# Shaping a nanobody against (R)-2-hydroxyglutarate dehydrogenase

Our target is (R)-2-hydroxyglutarate dehydrogenase (hgdH) from Acidaminococcus fermentans: MKVLCYGVRDVELPIFEACNKEFGYDIKCVPDYLNTKETAEMAAGFDAVILRGNCFANKQNLDIYKKLGVKYILTRTAGTDHIDKEYAKELGFPMAFVPRYSPNAIAELAVTQAMMLLRHTAYTTSRTAKKNFKVDAFMFSKEVRNCTVGVVGLGRIGRVAAQIFHGMGATVIGEDVFEIKGIEDYCTQVSLDEVLEKSDIITIHAPYIKENGAVVTRDFLKKMKDGAILVNCARGQLVDTEAVIEAVESGKLGGYGCDVLDGEASVFGKDLEGQKLENPLFEKLVDLYPRVLITPHLGSYTDEAVKNMVEVSYQNLKDLAETGDCPNKIK

Our starting binder is a nanobody of 121 residues: QLQLVESGGGLVQPGGSLRLSCAASGFTFSSYAMAWVRQPHGKGLEYIATISYSGSTTYYRDSVKGRFTISRDNAKNTLYLQMNSLKPEDTAMYYCARTIYVDSGLTYDYKGQGTQVTVSS

A model of the two together, with the target as the first chain:
């Protein structure tokens, strides 16, 4: 079985190779994404492809794959909107995805950003990097054990975030549209209004529902405690970026941390040092450093997350090839 | 090929009852958790009930607890919603949805075309 893996970074190569020991595929990893006719044609002589979210399995590229004799389309992502699923099914492509890979990776990054904002470490370390060791009033901090942490969304990631904050000594409350059983030891489930009213730190771990739009709106922010911290490591579309900028500028938010932006493709993955950003909202966000912390979509860029994405993708291919089905089959 | 077809909607007076059905085809129905979601006119989607793949576990939005019952018949590939004590605020398009559980929580990967429920005198 010959497998072409797109969007593979050099540090991930050993993981792809180690995971393949149990499967024995003939793998080729390329840094390119499936985004042009030329990158689709790279699949000549391959039986299967493993995609990432910046790979576009649109009609043009799917036609090329059919012509080349590609049989299986795997994606090492939980999202599948980059694949024209209806057309791929029409052409007879079995498809599979990775619904779960590492809640810890994303939860840890959210906790990290919250703690950096709470303890002012980005501000402080940026100054000491320039040999300024003066202590000022902005560095004075509340200890997390004296904070209430609100978790919006109590799926796997939200529950891990709740567990970590609980282990640090915080009072943890959380909201979900459904009653979540088995969390009583580390999280009290409450209404969204109670999360907004009581929390010193709010971390967003809810799924994005296109029809519902943003969760973090001007009304959401208005209901938060003055000076509270907000973190979004889930989806950029969950947050009204302009509303957050206004809230940081006014002091309503004491800090904002994110690993995602609505429209992030215009900036993430690029070296834009010294340049003005095309999106004026992103320009404003960068200017608010260190009260605003931005990581460029690093939530799943860890050893365990990559290992799980690759192992599950290899297993999905094996199941599809041997039986025509798998637990993670798309449609 | 994958289809979810809702039926059983209509016009009903406040306090009335309706039973919605969703006929599923094109996938292994018994392998998926299912949901009913609704969309009031001009508003976003609202999850109202979910049921596990076996039917053994159900969850309800607070606003419908005690009034609505989700159930499934895996032998017939059919999902149901029994709606009792209907109120005008229950007026919405009702969709059957196939759910998936991802790291960020419960979401759906497919929903049907919907059936209209209108509660008015």
């Amino acid at each position: 079985m010959k497998v072409l893996c797109y969007g593979v970074r050099d540090v991930e190569l050993p993981i792809f190779e180690a995971c393949n020991k149990e499967f024995g595929y003939d793998i080729k990893c390329v840094p390119d994404y499936l985004n042009t006719k030329e990158t689709a044609e790279m699949a000549a002589g391959f039986d299967a492809v493993i995609l990432r979210g910046n790979c576009f399995a649109n009609k043009q590229n799917l036609d090329i794959y059919k012509k080349l004799g590609v049989k299986y389309i795997l994606t090492r992502t939980a999202g599948t909107d980059h694949i024209d699923k209806e057309y791929a099914k029409e052409l007879g492509f079995p498809m599979a995805f990775v619904p779960r890979y590492s809640p810890n990776a994303i939860a840890e990054l959210a906790v990290t950003q919250a703690m950096m904002l709470l303890r002012h470490t980005a501000y402080t370390t940026s100054r000491t990097a320039k040999k300024n060791f003066k202590v000022d009033a902005f560095m004075f901090s509340k200890e997390v054990r004296n904070c209430t942490v609100g978790v919006v969304g109590l799926g796997r990631i939200g529950r891990v975030a709740a567990q970590i904050f609980h282990g640090m000594g915080a009072t943890v409350i959380g909201e979900d549209v459904f009653e979540i059983k088995g969390i009583e030891d580390y999280c009290t489930q409450v209404s969204l209004d109670e999360v907004l009213e009581k929390s010193d730190i709010i971390t967003i771990h809810a799924p994005y529902i296109k029809e519902n739009g943003a969760v973090v709106t001007r009304d959401f922010l208005k209901k938060m405690k003055d000076g509270a911290i907000l973190v979004n490591c889930a989806r950029g579309q969950l947050v009204d970026t302009e509303a957050v900028i206004e809230a940081v500028e006014s002091g309503k938010l004491g800090g904002y941390g994110c690993d995602v932006l609505d429209g992030e493709a215009s900036v993430f993955g690029k070296d834009l040092e010294g340049q003005k950003l095309e999106n004026p909202l992103f320009e404003k966000l960068v200017d608010l450093y260190p009260r605003v912390l931005i990581t460029p979509h690093l939530g799943s860029y860890t050893d365990e997350a990559v290992k799980n994405m690759v192992e599950v993708s290899y297993q999905n291919l094996k199941d599809l090839a041997e039986t025509g089905d798998c637990p993670n089959k798309i449609k | 090929q994958l289809q979810l077809v809702e039926s059983g909607g209509g016009l009903v007076q406040p306090g009335g009852s309706l039973r919605l059905s969703c006929a599923a085809s094109g996938f292994t129905f018994s392998s998926y958790a299912m949901a009913w979601v609704r969309q009031p006119h001009g508003k976003g989607l609202e999850y109202i009930a979910t049921i596990s793949y076996s039917g053994s576990t159900t969850y309800y939005r607070d606003s419908v607890k005690g009034r609505f019952t989700i159930s499934r018949d895996n032998a017939k590939n059919t999902l149901y919603l029994q709606m009792n004590s209907l109120k005008p605020e229950d007026t919405a398009m009702y969709y059957c949805a196939r759910t998936i559980y991802v790291d960020s929580g419960l979401t759906y990967d497919y929903k049907g075309q919907g059936t209209q429920v209108t509660v008015s005198s």

The site we will look at is mostly loops. It includes the target's stretch from E175 to K181, where charged residues flank hydrophobic ones, along with P207, I209 and the helical residues E211 and N212. Numbering is sequential along each chain, with no antibody scheme.

Every structure and outcome here is computed, and nothing is measured. The starting nanobody has no reliable predicted placement on the target, and each round mutates the best design so far.

## Round 1

We begin with Y32→W/R61→S/L106→K, which is just as poor by the score as the start. With a larger ring and a relocated positive charge, the binder still has no dependable placement, so we keep the starting design.

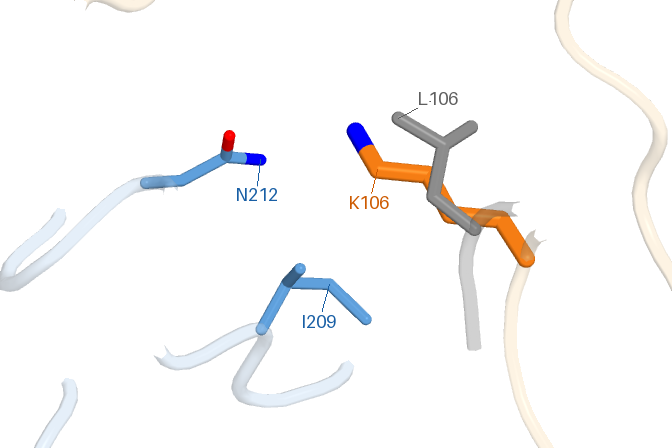
L106→K near target I209 and N212, with the old binder laid onto the new pose, the old side chain gray, the new one orange and target residues blue. These views use one predicted model apiece and draw its polar contacts as dashes; the description keeps to bonds found in a majority of the models.

## Round 2

R61→S/Y101→W/L106→K makes no difference by the score. The binder's position remains uncertain, leaving no contacts to interpret, and the mutations are dropped.

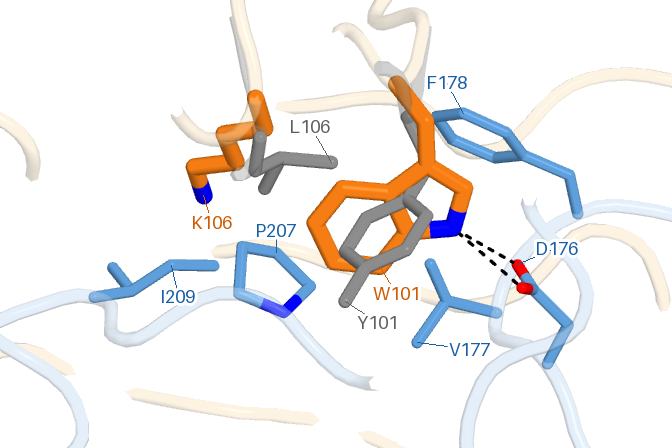
Y101→W/L106→K near target D176, F178 and I209, with the old binder laid onto the new pose.

## Round 3

Next comes Y101→D/L106→R, predicted to be neither helpful nor harmful. Adding a pair of opposite charges yields no trustworthy complex, and the start stands.

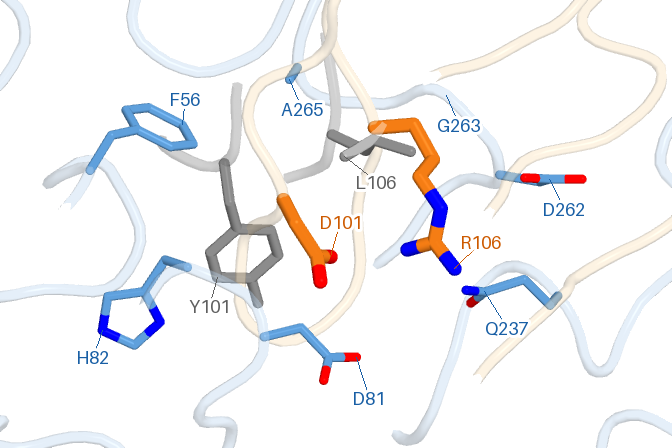
Y101→D/L106→R near target D81, H82 and D262, with the old binder overlaid on the new pose.

## Round 4

With T57→R/R61→S/L106→K, the design is as poor by the score as before. Again we have no credible interface to read, so nothing carries forward.

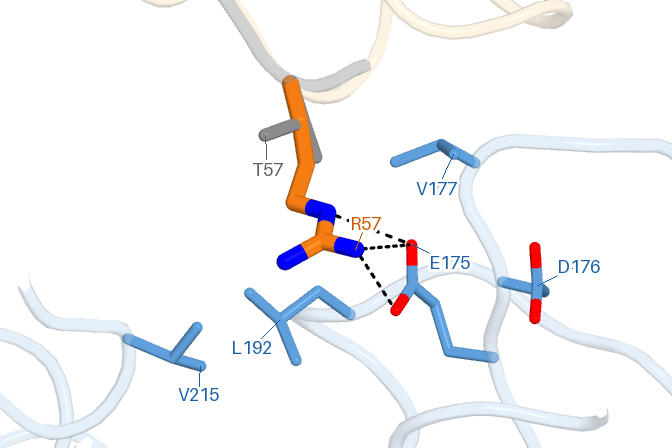
T57→R near target E175, D176 and L192, with the old binder overlaid on the new pose.

## Round 5

R61→S/L106→F is superior by the score and becomes the best design so far. The binder now has a credible placement, with F106 against target F178 and I209, while S61 just grazes target E211. An aromatic ring plausibly suits those hydrophobic neighbors. Serine at 61 rescues none of the earlier combinations, but we cannot exclude a contribution here.

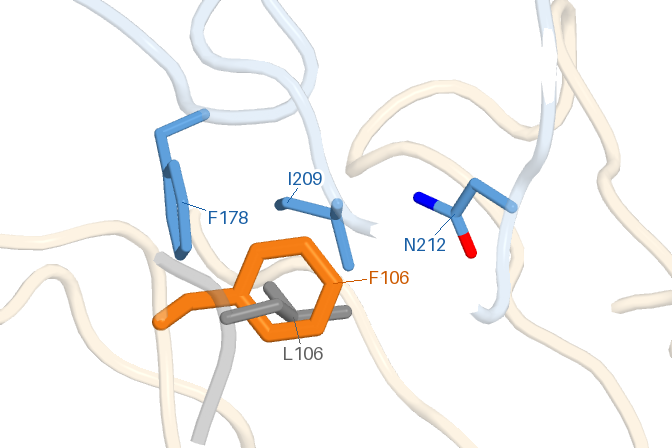
L106→F near target F178, I209 and N212, with the old binder laid onto the new pose.

## Round 6

T99→Q/F106→W is predicted to be slightly helpful, and we keep both. Binder Q99 rests against target F178, which threonine only brushes. The larger ring of W106 retains target F178 and I209 and also reaches V177 and P207. Either mutation could account for the gain at this point.

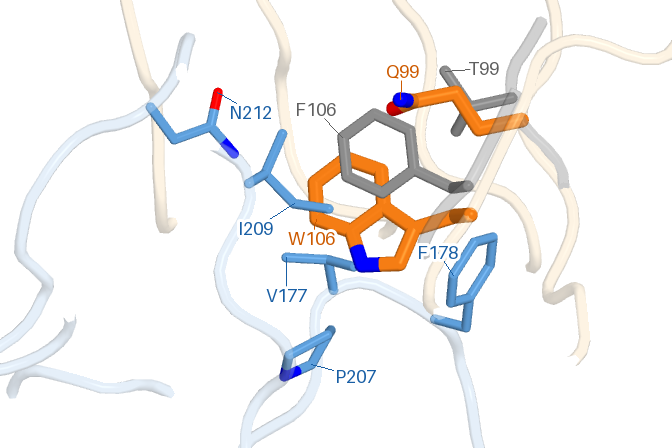
T99→Q/F106→W with target V177, F178, P207 and I209.

## Round 7

T50→L/Q99→T/W106→K is inferior by the score and is discarded. Beforehand, binder T50 skims target N212, Q99 meets target F178, and W106 covers the hydrophobic patch. Afterward, the whole placement is uncertain. Putting charged lysine where a broad ring sits is a likely cause, though three things change together.

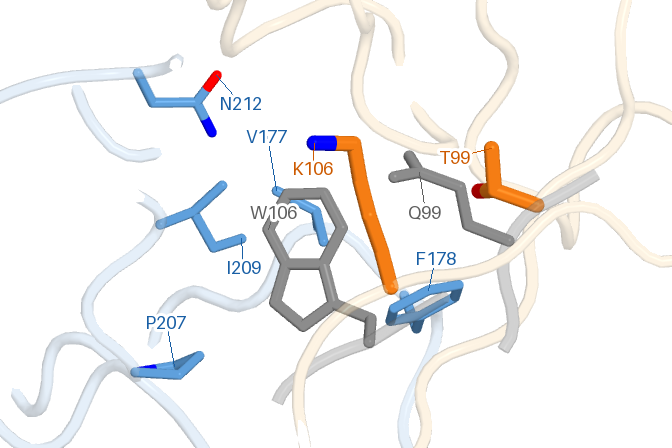
Q99→T/W106→K with target V177, F178, P207 and I209.

## Round 8

A33→V/Q99→T/W106→K is predicted to be very harmful, so we leave it behind. The complex again becomes unreliable. Besides repeating the changes at 99 and 106, this set enlarges binder A33, which lies against target V177 and F178. Valine may crowd that spot, but we have no dependable structure to check.

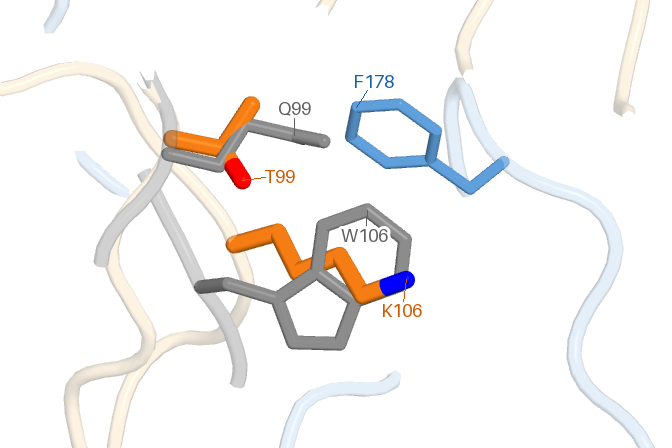
Q99→T/W106→K near target F178, with the old binder overlaid on the new pose.

## Round 9

Now Q99→T comes alone, and it is slightly superior by the score. We keep it. Both side chains lie against target F178, and binder W106 actually loses target P207, so the contacts do not explain the gain.

Still, this reversion alone cannot explain the last two setbacks. And since the design now differs from that of round 5 only by F106→W, tryptophan earns the credit for the modest progress since then.

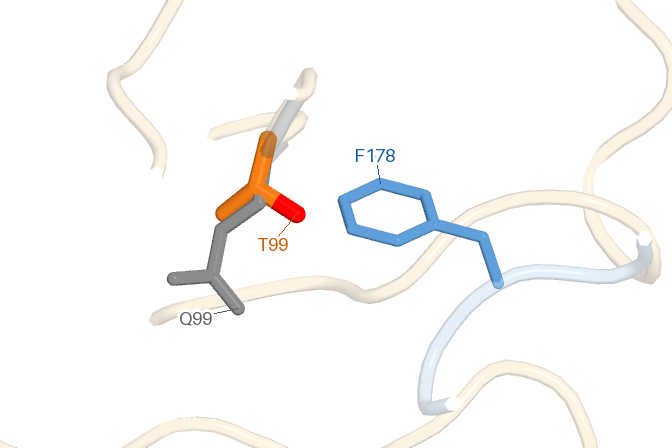
Q99→T beside target F178.

## Round 10

A33→G/T99→L/W106→K is far inferior by the score and is dropped. All three original side chains touch target F178, and with them replaced, the binder has no secure placement. Removing both a methyl group and a ring may strip too much from around that residue.

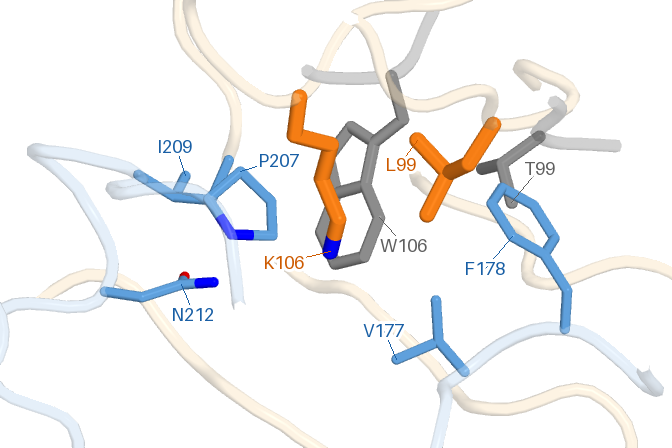
T99→L/W106→K with target V177, F178 and I209.

## Round 11

The prediction for Y59→L/T99→M is that it is very harmful, and neither mutation stays. Binder Y59 against target N212 and T99 against target F178 give way to an uncertain complex, even with W106 present. Perhaps position 59 needs a ring, or methionine fits badly at 99.

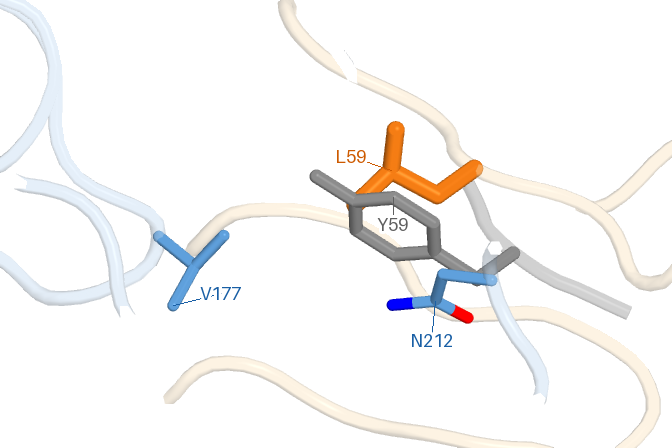
Y59→L with target V177 and N212.

## Round 12

S56→D/T57→K/W106→K proves far inferior by the score and is set aside. Binder S56 only grazes target S191, as T57 does E175 and L192, whereas W106 sits on target V177, F178 and I209. The mutant cannot be placed reliably. Suspicion falls again on lysine at 106, although it is never tested alone.

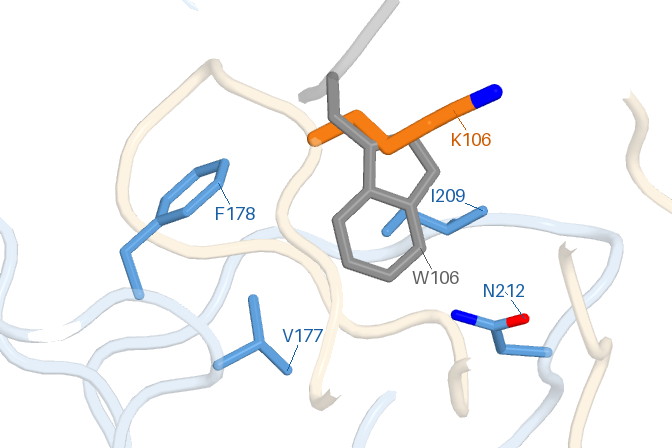
W106→K with target V177, F178, I209 and N212.

## Round 13

T57→R/Y59→F/Y101→R is far superior by the score, and all three carry forward. Binder R57 turns a faint touch on target E175 and L192 into close packing, with a salt bridge to E175. R101 replaces tyrosine's hydrogen bond to target D176 with a salt bridge and stays against F178. F59 keeps target N212 and adds V177.

Arginine offers a positive tip on a long stem that can also pack, which seems well matched to acids bordering a hydrophobic patch. The credit, though, belongs to the set.

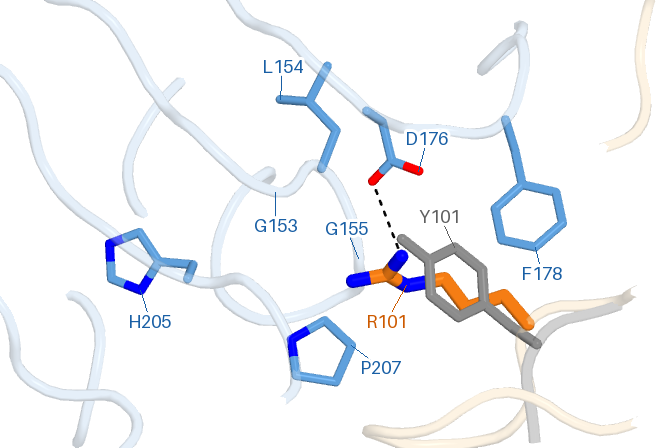
Y101→R with target G155, D176 and F178.

## Round 14

S31→Y/V102→T/S104→E is predicted to be harmful and is not kept. Binder Y31 preserves the backbone hydrogen bond with target E179 and leans on E179 and K181, but serine's additional hydrogen bond to E179 disappears. Position 102 makes no lasting contact either way.

Binder E104, unlike serine, engages the target, touching A78, hydrogen bonding to the G79 backbone and forming a salt bridge with R235. Binder D103 also gains target R100. So added contacts need not improve a design; the lost hydrogen bond may matter more.

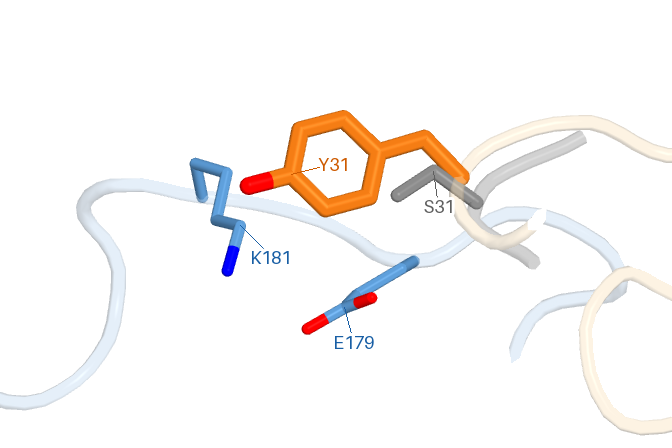
S31→Y with target E179 and K181.

## Round 15

F59→H/V102→T/S104→E comes out inferior by the score, so the round 13 design stays. Binder E104 gains a hydrogen bond to target T80, and T102 remains unengaged. But the more polar H59 keeps only target N212, losing V177. Binder T99 also loses target F178, and W106 loses V177 and F178. This loosening at the hydrophobic center probably outweighs the new bond.

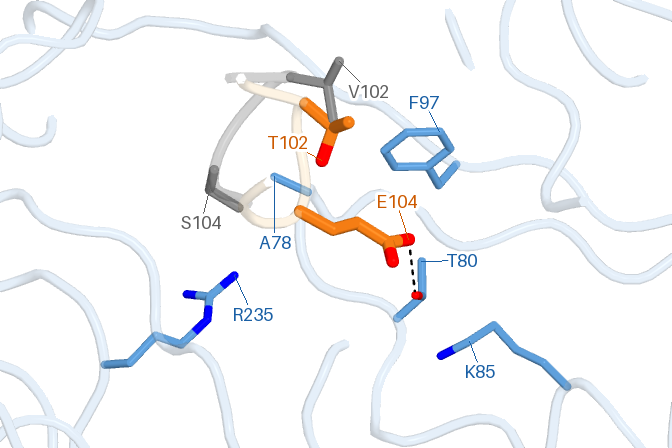
V102→T/S104→E with target A78, T80, F97 and R235.

## Round 16

T50→M/F59→W/V102→T/S104→E/W106→Y is predicted to be helpful, and we adopt all five. Binder M50 reaches target V177, where threonine has no stable contact. W59 holds target V177 and N212, while Y106 keeps V177, F178 and I209 and adds P207. E104 merely brushes target T80 and F97, and T102 still has no regular partner.

The same mutations at 102 and 104 appear in the two preceding setbacks, so preserving the central contacts may be the difference.

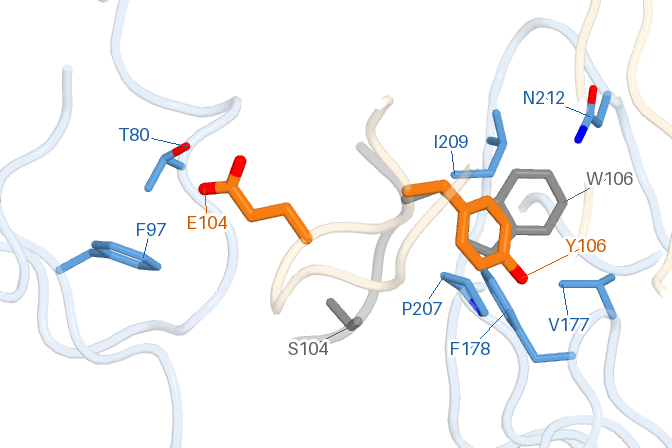
S104→E/W106→Y with target T80, F97, F178, P207 and I209.

## Round 17

T28→D/M50→T/T99→V/D103→P is slightly superior by the score and is kept. Binder position 28 joins the interface through a salt bridge to target K181, though it sits near the like charge of E179. T50 gives up target V177, and V99 maintains the contact with target F178.

Binder P103 loses aspartate's salt bridge to target R100, but keeps target P99 and adds F97. These trades may partly cancel, which would fit the small gain.

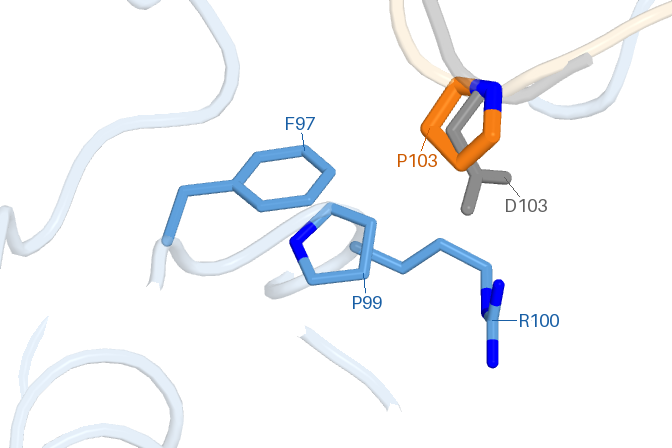
D103→P with target F97, P99 and R100.

## What this target wants

The best design overall comes from round 17: QLQLVESGGGLVQPGGSLRLSCAASGFDFSSYAMAWVRQPHGKGLEYIATISYSGSRTWYSDSVKGRFTISRDNAKNTLYLQMNSLKPEDTAMYYCARVIRTPEGYTYDYKGQGTQVTVSS

It carries T28→D/T57→R/Y59→W/R61→S/T99→V/Y101→R/V102→T/D103→P/S104→E/L106→Y. It is far superior to the start by the score, and its interface is predicted with confidence.

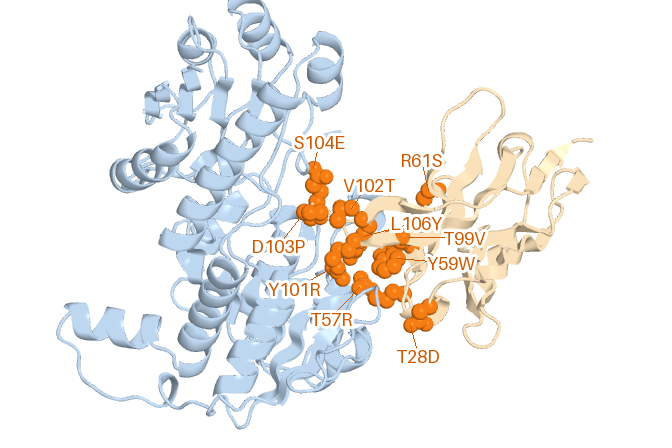
The final complex, with the target pale blue, the binder pale orange and side chains that differ from the start as orange spheres.

The predictions favor covering target V177 and F178 and their neighbors P207 and I209. On the binder, that means an aromatic ring at 106, phenylalanine or tryptophan at 59, alanine at 33 and compact threonine or valine at 99, supported by the unchanged Y32, S52 and Y53.

Around that center, they favor arginines at binder 57 and 101, paired with target E175 and D176. Binder S31 hydrogen bonds to target E179, and the backbone of Y53 to that of target V177. At the rim, binder D28, P103 and E104 add contacts whose individual value is less certain.

The predictions argue most consistently against lysine at 106. They also disfavor combinations with leucine or histidine at 59, leucine or methionine at 99, tyrosine at 31, or valine or glycine at 33. Those warnings come from grouped mutations, but together they suggest keeping the hydrophobic center covered and matching the charges around it.